# Changes to a minibinder against FAM136A

The surface covered by the binder was a largely helical face of FAM136A from *Polarella glacialis*. It combined a run of glutamines and glutamates with hydrophobic patches rich in phenylalanine. The 79-residue minibinder met it mainly through its second and third helices and their adjoining loops.

Target sequence: MDDVQKFTKLVEDLQSRVQVQMLPSEKKMAQCALDCYNVPTDYNAVHRCVEGCQNQMQQVAKRVSGEFESLQGSVQACQQSVIKRLEPKFENARSDPEAQKALTVEFENGARRCIKDAEPLLGEMEARVKNILR

Starting binder sequence: MSKIDEFLEEVEKQLEKSDMTEKQKKITLNRAKDAAKLFYAKGADTEEGVKELVEMLKRLNPMVDPEIFDKALEGFLAR

In silico complex, binder last:
């Protein structure tokens, strides 16, 4: 399994665990909304109560998805620095296919390193997600 | 419009159909544009260059469903 496939599997497994870990929060939101109907005064008051319950769950979901967004952004920023270093070298090698091949390997290696460097972040990320979901 | 630009339009279309967050869509599109710069720089604004770019994007974006890039390629080839 190459480094990209390994990282993909690790993130997919984490996403699956997080989905299960979200279920108690989803249950809380459902109970919150159900309770809004226990004291019906008018349609709009019940509706606003339900919306408040949904907003609480949305904030939890945003914090969790924010962790995945941050991970993706970290890999992108690392790979962008590789591109910025190599782009002028590709331009200078435009008429040199062997140099282009070597630069492509250098880019692939640098971009793959960015993915390898992100692997240790997954454990800390899972811990933060568990704290969000407590 | 260049061939790579046509492909990037198809990537954007596929991202808009996806259930990724807006921030993830933006990160992904910006990443595709960054990789495209390398293909422009090496003079590979061709159908074969786009096919190579697709394989590179799939390898280097492990948090993105590869079907997004495959369907964008299908849309590009259908033009």
């Amino acid at each position: 399994m190459d480094d990209v496939q390994k990282f993909t599997k690790l993130v997919e497994d984490l996403q699956s665990r997080v989905q299960v870990q979200m279920l108690p929060s989803e249950k809380k939101m459902a109970q919150c909304a159900l309770d809004c109907y226990n004291v019906p005064t008018d349609y709009n008051a019940v509706h606003r109560c339900v919306e408040g319950c949904q907003n609480q769950m949305q904030q939890v979901a945003k914090r969790v998805s924010g962790e995945f967004e941050s991970l993706q952004g970290s890999v992108q920023a690392c790979q962008q620095s590789v591109i910025k270093r190599l782009e002028p070298k590709f331009e200078n090698a435009r008429s040199d296919p062997e140099a282009q091949k070597a630069l492509t390997v250098e880019f692939e290696n640098g971009a793959r390193r960015c993915i390898k460097d992100a692997e240790p972040l997954l454990g800390e990320m899972e811990a933060r997600v568990k704290n969000i979901l407590r | 419009m260049s061939k790579i630009d046509e492909f990037l339009e198809e990537v954007e279309k596929q991202l808009e159909k996806s259930d990724m967050t807006e921030k993830q869509k933006k990160i992904t599109l910006n990443r595709a544009k960054d990789a495209a710069k390398l293909f422009y720089a090496k003079g590979a604004d061709t159908e074969e260059g786009v096919k190579e770019l697709v394989e590179m994007l799939k390898r280097l974006n492990p948090m993105v469903d590869p079907e997004i890039f495959d369907k964008a390629l299908e849309g590009f080839l259908a033009r």

All structures and binding changes came from computational prediction, and none was measured. Each mutant was made from, and compared with, the best design so far, termed the parent. Changes always refer to the binder.

## D34N/L38V

These two changes in helix 2 left the modelled interface about as good as before. Asn34 kept the aspartate's contact with target Ile83 and added Gln80. The shorter Val38 lost target Ile83 and Glu87 but retained Phe90 and Phe107 and reached Thr104. Gains and losses may have balanced, and the parent was kept.

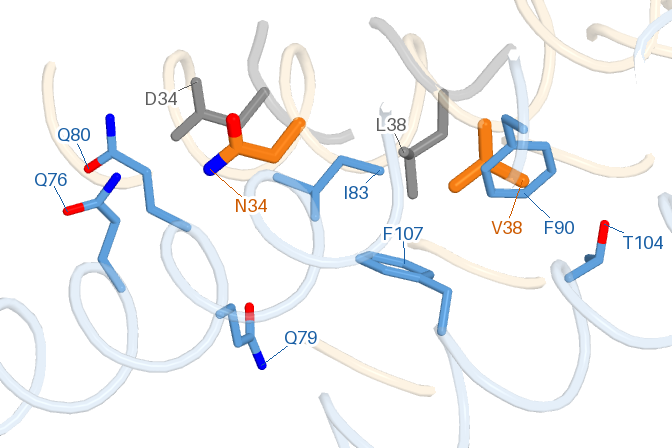
D34N/L38V near target Gln80, Ile83, Phe90 and Phe107, with old side chains in gray, new ones in orange and target residues in blue. Dashes in these pictures mark polar contacts in a single prediction; some don't hold up in repeat predictions, and the text doesn't count them.

## Q24A/D34N

This pair was predicted to impair binding severely and was discarded. The mutant could not be placed reliably on the target, so its contacts were unknown. In the parent, binder Gln24 of helix 2 lay against target Glu69 and Gln72. Since Asn34 had just been tolerated, truncating Gln24 was the likelier cause, although it was not tested alone.

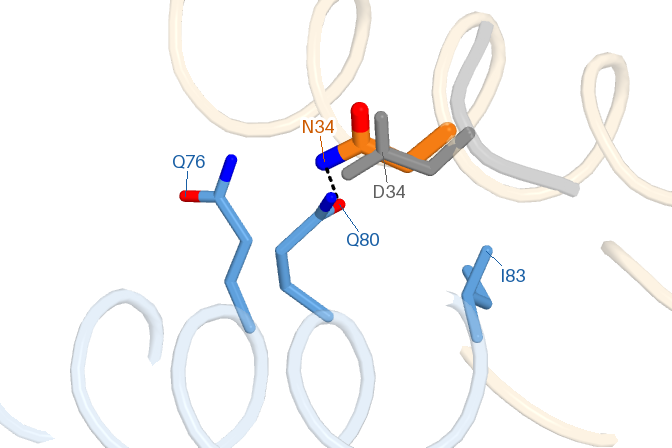
D34N beside target Gln76, Gln80 and Ile83.

## D19S

D19S had no appreciable effect on predicted binding and was not retained. Neither residue at this loop position made steady contact with the target. A hydrogen bond appeared elsewhere, between binder Asp34 and target Gln80, without evident benefit.

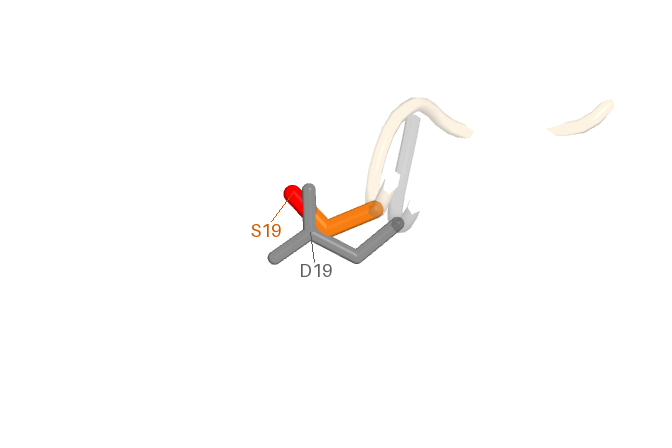
D19S, with no target residue close enough to be drawn.

## K37H

With K37H, the predicted stability of the complex was essentially unchanged. Lys37 had rested against target Glu87, whereas histidine hydrogen-bonded to it, and binder Leu38 lost its own contact with that glutamate. One polar partner seemed as suitable as the other, and lysine stayed.

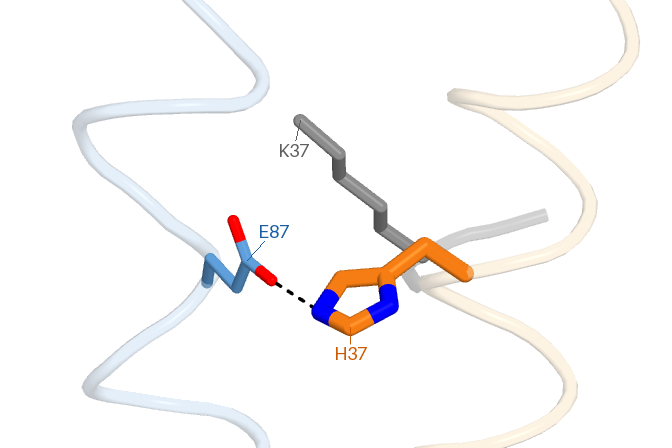
K37H beside target Glu87.

## L60I

The modelled interface improved with L60I, which became the parent. Like leucine, this helix 3 isoleucine contacted target Phe107 and Ala111, but its backbone also hydrogen-bonded to Gln79. Binder Met63 gained target Phe7, Pro62 lost its packing against Thr8, and Arg59 no longer lay close to the like-charged target Arg112. The β-branched side chain may have seated the end of the helix more favorably.

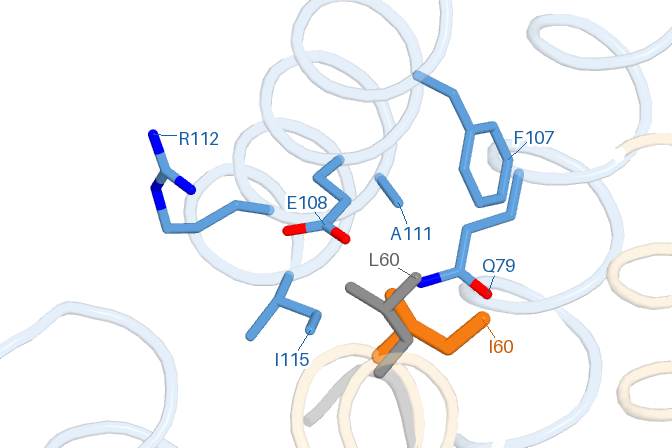
L60I among target Gln79, Phe107, Ala111 and Ile115.

## K37R

K37R made little difference to predicted binding and was set aside. Lysine only grazed target Glu87 in this parent, while arginine lay against it and formed a salt bridge. Such pairs often yield little when water competes for both charges, which may have applied here.

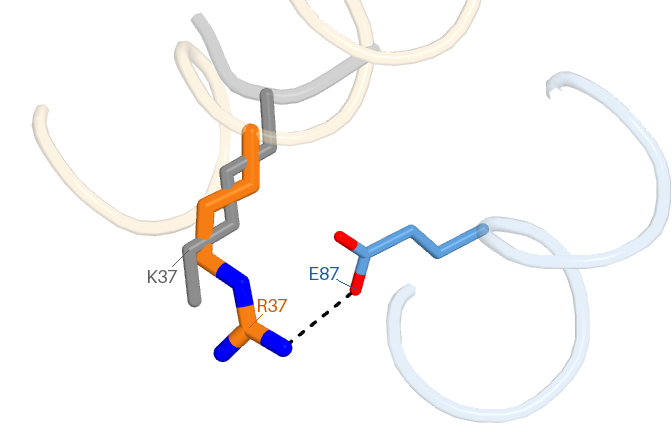
K37R beside target Glu87.

## L38F

The complex was predicted to be about equally stable with L38F. The ring kept leucine's contacts with target Phe90 and Phe107 and extended to Ile83 and Leu86, while binder Arg59 again approached target Arg112. This hydrophobic patch apparently accepted extra bulk without rewarding it, and Leu38 remained.

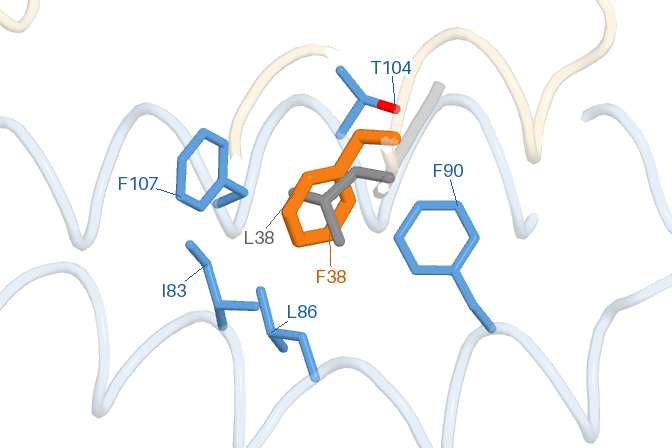
L38F among target Ile83, Leu86, Phe90 and Phe107.

## V54A/P62F

V54A/P62F was predicted to improve binding and was carried forward. Position 54, in helix 3, had no steady target contact before or after. In the following loop, Pro62 had touched target Phe7 and Ile115 and hydrogen-bonded through its backbone to Thr8. Phe62 kept only Phe7 of these, turning toward Leu71, Gln72 and Val75. Burial of the ring could have helped, but so could an indirect effect of Ala54.

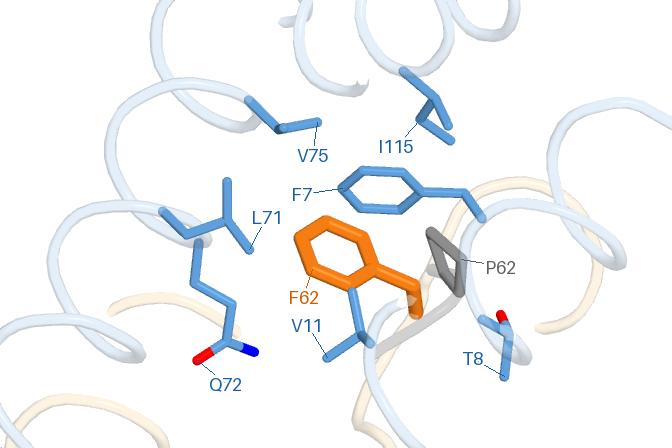
P62F near target Phe7, Leu71, Gln72, Val75 and Ile115.

## L38F/F62Y

The modelled interface deteriorated in this mutant, and the parent stood. Tyr62 hydrogen-bonded to the side chain and backbone of target Gln72 and gained Val11, but lost Leu71. Phe38 exchanged target Ile83 and Glu87 for Leu86 and Thr104, and the backbone bond from binder Tyr40 to target Arg94 disappeared. L38F had been neutral in an earlier parent, so a hydroxyl in largely nonpolar surroundings was a plausible cause, as was the combination.

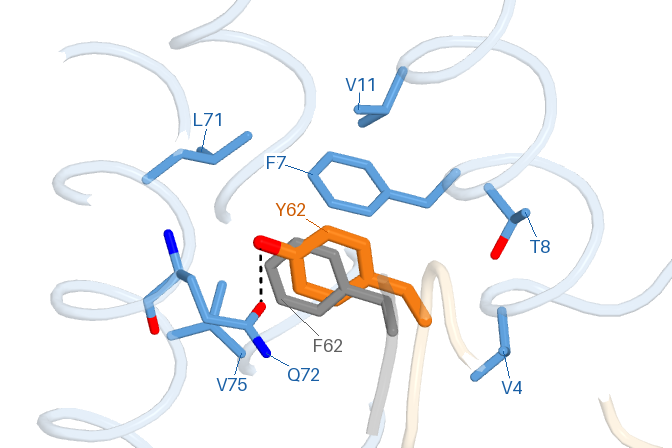
F62Y near target Phe7, Val11, Leu71, Gln72 and Val75.

## R59K/F62P

Together these changes were predicted to stabilize the complex, giving a new parent. Lys59 in helix 3 preserved arginine's salt bridge with target Glu108. The restored Pro62 gave up the ring's contacts with target Leu71, Gln72 and Val75 and recovered Ile115 and the bond to Thr8. Hydrogen bonds also returned between binder Thr28 and target Gln72, and between the Lys42 backbone and target Gln100. Neither change was isolated, but an aromatic residue at 62 was evidently dispensable.

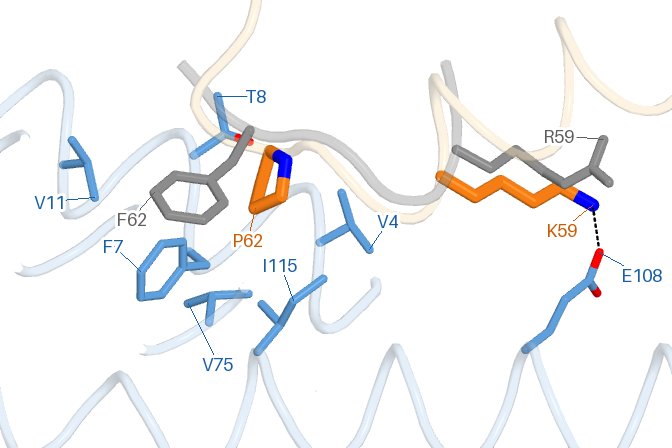
R59K/F62P with target Phe7, Thr8, Glu108 and Ile115.

## K26E/A35L

Predicted binding improved with K26E/A35L, and both helix 2 changes were kept. Ala35 had scarcely reached target Ile83, whereas leucine met Phe107, and binder Met56 gained a contact with target Glu108. Position 26 stayed clear of the interface. Better coverage of the Phe107 ring was the simplest explanation, though the charge reversal may have contributed.

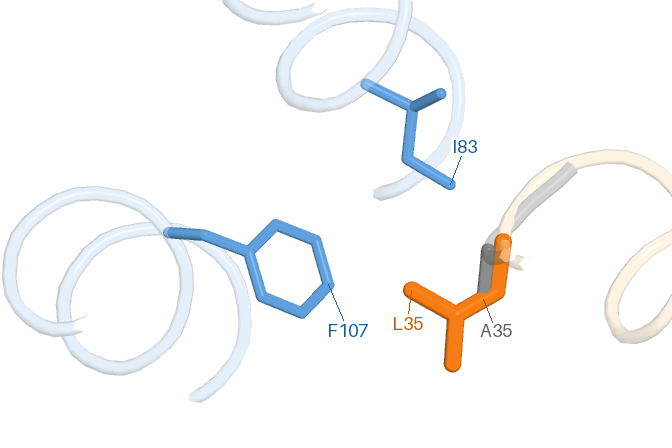
A35L near target Ile83 and Phe107.

## K37R in the current parent

K37R left the modelled interface much as it was and was not adopted. Arginine again replaced a marginal lysine contact with a salt bridge to target Glu87, reinforcing the inference that this pairing added little.

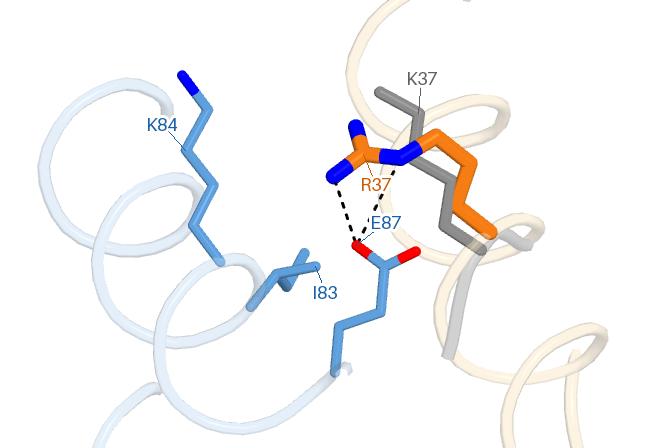
K37R near target Ile83, Lys84 and Glu87.

## K37N/M56L

This mutant was predicted to bind about as well as the parent, which was retained. Asn37, like lysine, only brushed target Glu87, and Leu56 in helix 3 reproduced methionine's contacts with Phe107 and Glu108. Position 37 thus seemed not to need a charge, and either hydrophobic residue served at 56.

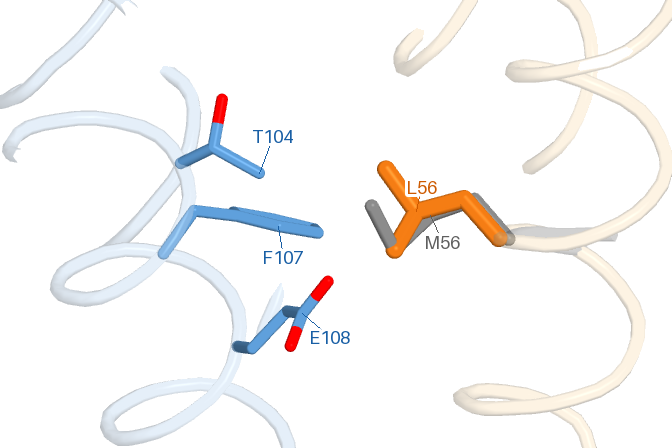
M56L beside target Thr104, Phe107 and Glu108.

## K23R/D34N

No clear shift in predicted stability followed K23R/D34N, so neither change was kept. Arg23 in helix 2 lay against target Glu69 as lysine had, conserving the positive charge. Asn34 turned a loose approach to target Gln76, Gln80 and Ile83 into a hydrogen bond with Gln80, with no net gain.

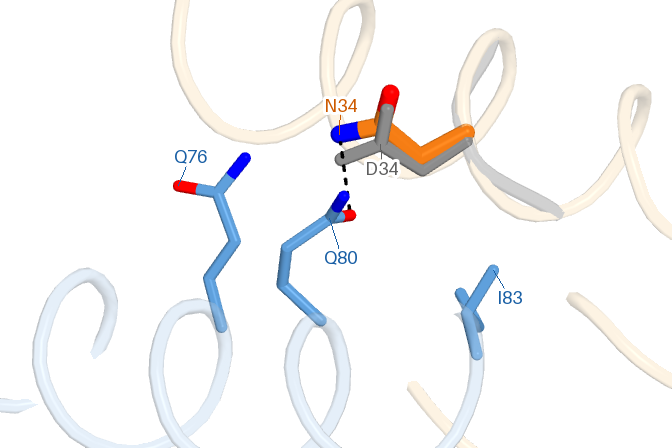
D34N beside target Gln76, Gln80 and Ile83.

## Y40E/G43Q

The modelled interface neither improved nor deteriorated appreciably, and the parent was kept. At the end of helix 2, Glu40 lost the backbone hydrogen bond that tyrosine had made with target Arg94. In the next loop, Gln43 rested against that arginine, which glycine had hardly reached, and binder Lys42 gained a hydrogen bond to target Thr104. These contacts may have compensated.

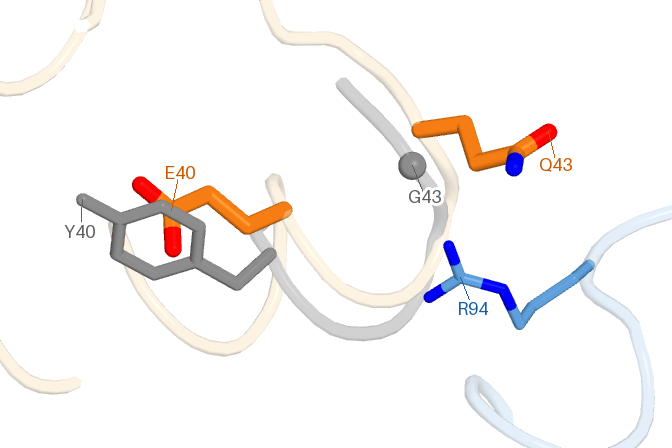
Y40E/G43Q beside target Arg94.

## T21V/Y40L

T21V/Y40L was predicted to destabilize the complex greatly and was dropped. Thr21, in the loop before helix 2, had hydrogen-bonded to target Glu69. Valine, similar in shape but lacking the hydroxyl, made only glancing contact with Ser65 and Glu69. Leu40 preserved the backbone bond to target Arg94. Because tyrosine had already been replaced without penalty, the lost hydroxyl at 21 was the more probable cause, though it was not isolated.

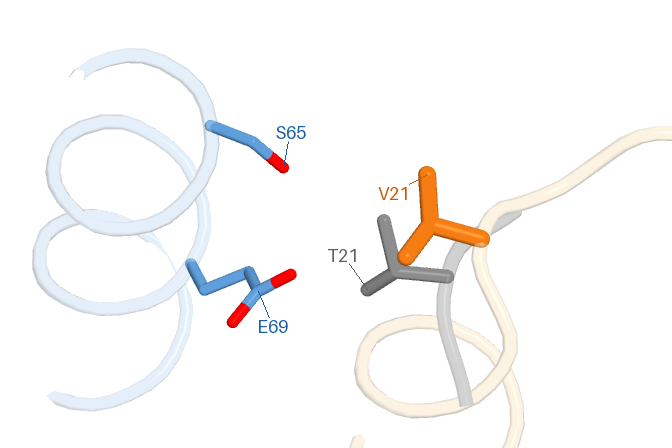
T21V near target Ser65 and Glu69.

## K37R/K42L

Predicted binding stayed roughly level with K37R/K42L, which was not carried forward. This time Arg37 made no steady target contact. Leu42 kept the backbone bond to target Gln100 and traded lysine's contact with Phe90 for Gln100 and Leu103, while the bond from binder Tyr40 to target Arg94 was lost. A backbone interaction needs no particular side chain, which may explain the tolerance at 42.

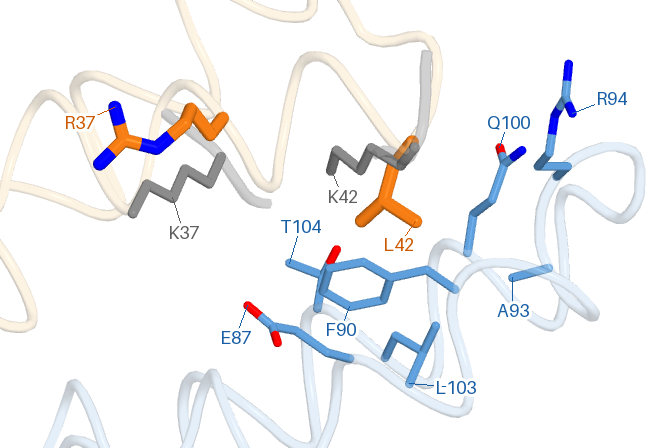
K37R/K42L near target Glu87, Phe90, Gln100 and Leu103.

## L38I

L38I was effectively neutral for the modelled interface, and leucine stayed. Isoleucine retained target Ile83, Glu87 and Phe90 but lost Leu86 and Phe107. Coverage of Phe107 by binder Leu35, Met56 and Ile60 may have made the latter contact redundant.

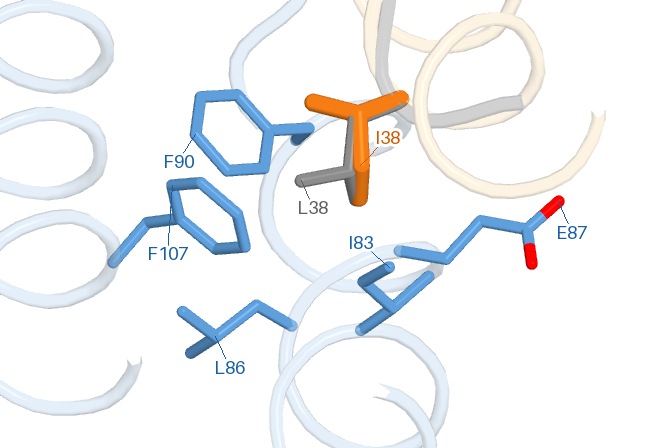
L38I among target Ile83, Leu86, Glu87, Phe90 and Phe107.

## R31S

R31S was predicted to improve binding and was retained. Arg31 in helix 2 had lain against target Gln76 and hydrogen-bonded to Gln79 and the Gln72 backbone, while serine hardly reached Gln76. However, binder Gln24 now hydrogen-bonded to target Gln72, and Asp34 to Gln76 and Gln80. Removing the long side chain probably let its neighbors engage these glutamines more closely.

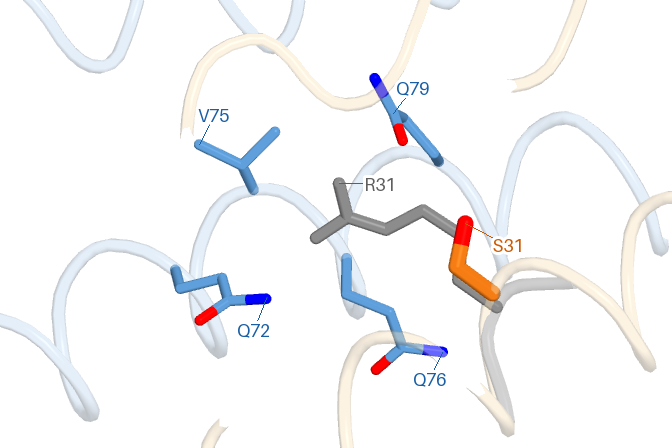
R31S near target Gln72, Val75, Gln76 and Gln79.

## The final design and what the target favored

The best design carried K26E/R31S/A35L/V54A/R59K/L60I, with position 62 back to proline. Its interface was modelled with confidence, and it was predicted to bind far better than the starting design.

Final binder sequence: MSKIDEFLEEVEKQLEKSDMTEKQKEITLNSAKDLAKLFYAKGADTEEGVKELAEMLKKINPMVDPEIFDKALEGFLAR

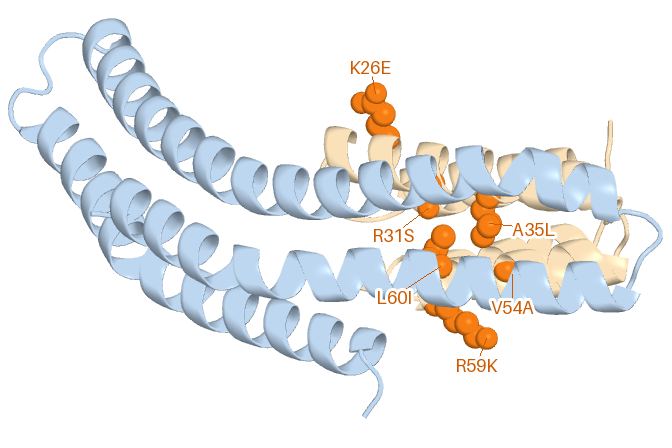
The final complex, with the target in pale blue, the binder in pale orange and side chains that differ from the start as orange spheres.

The predictions favored hydrophobic coverage of target Phe107 and its surroundings by binder positions 35, 38, 56 and 60. Isoleucine was preferred to leucine at 60, leucine at 35 belonged to a beneficial pair, and 38 accepted nonpolar side chains of several sizes. Binder Pro62 and Met63 covered the other hydrophobic patch, around target Phe7, while Lys59 paired with target Glu108.

Along the polar stretch from target Glu69 to Gln80, the predictions favored hydrogen-bonding side chains at binder positions 21, 24, 28 and 34, with serine in place of the bulky arginine at 31. Positions 37, 40 and 42 appeared permissive, and an added salt bridge to target Glu87 brought no predicted gain. The changes most worth avoiding were those removing the polar groups of Thr21 or Gln24 and, less strongly, tyrosine at 62, although each of these cautions rested on a double mutant.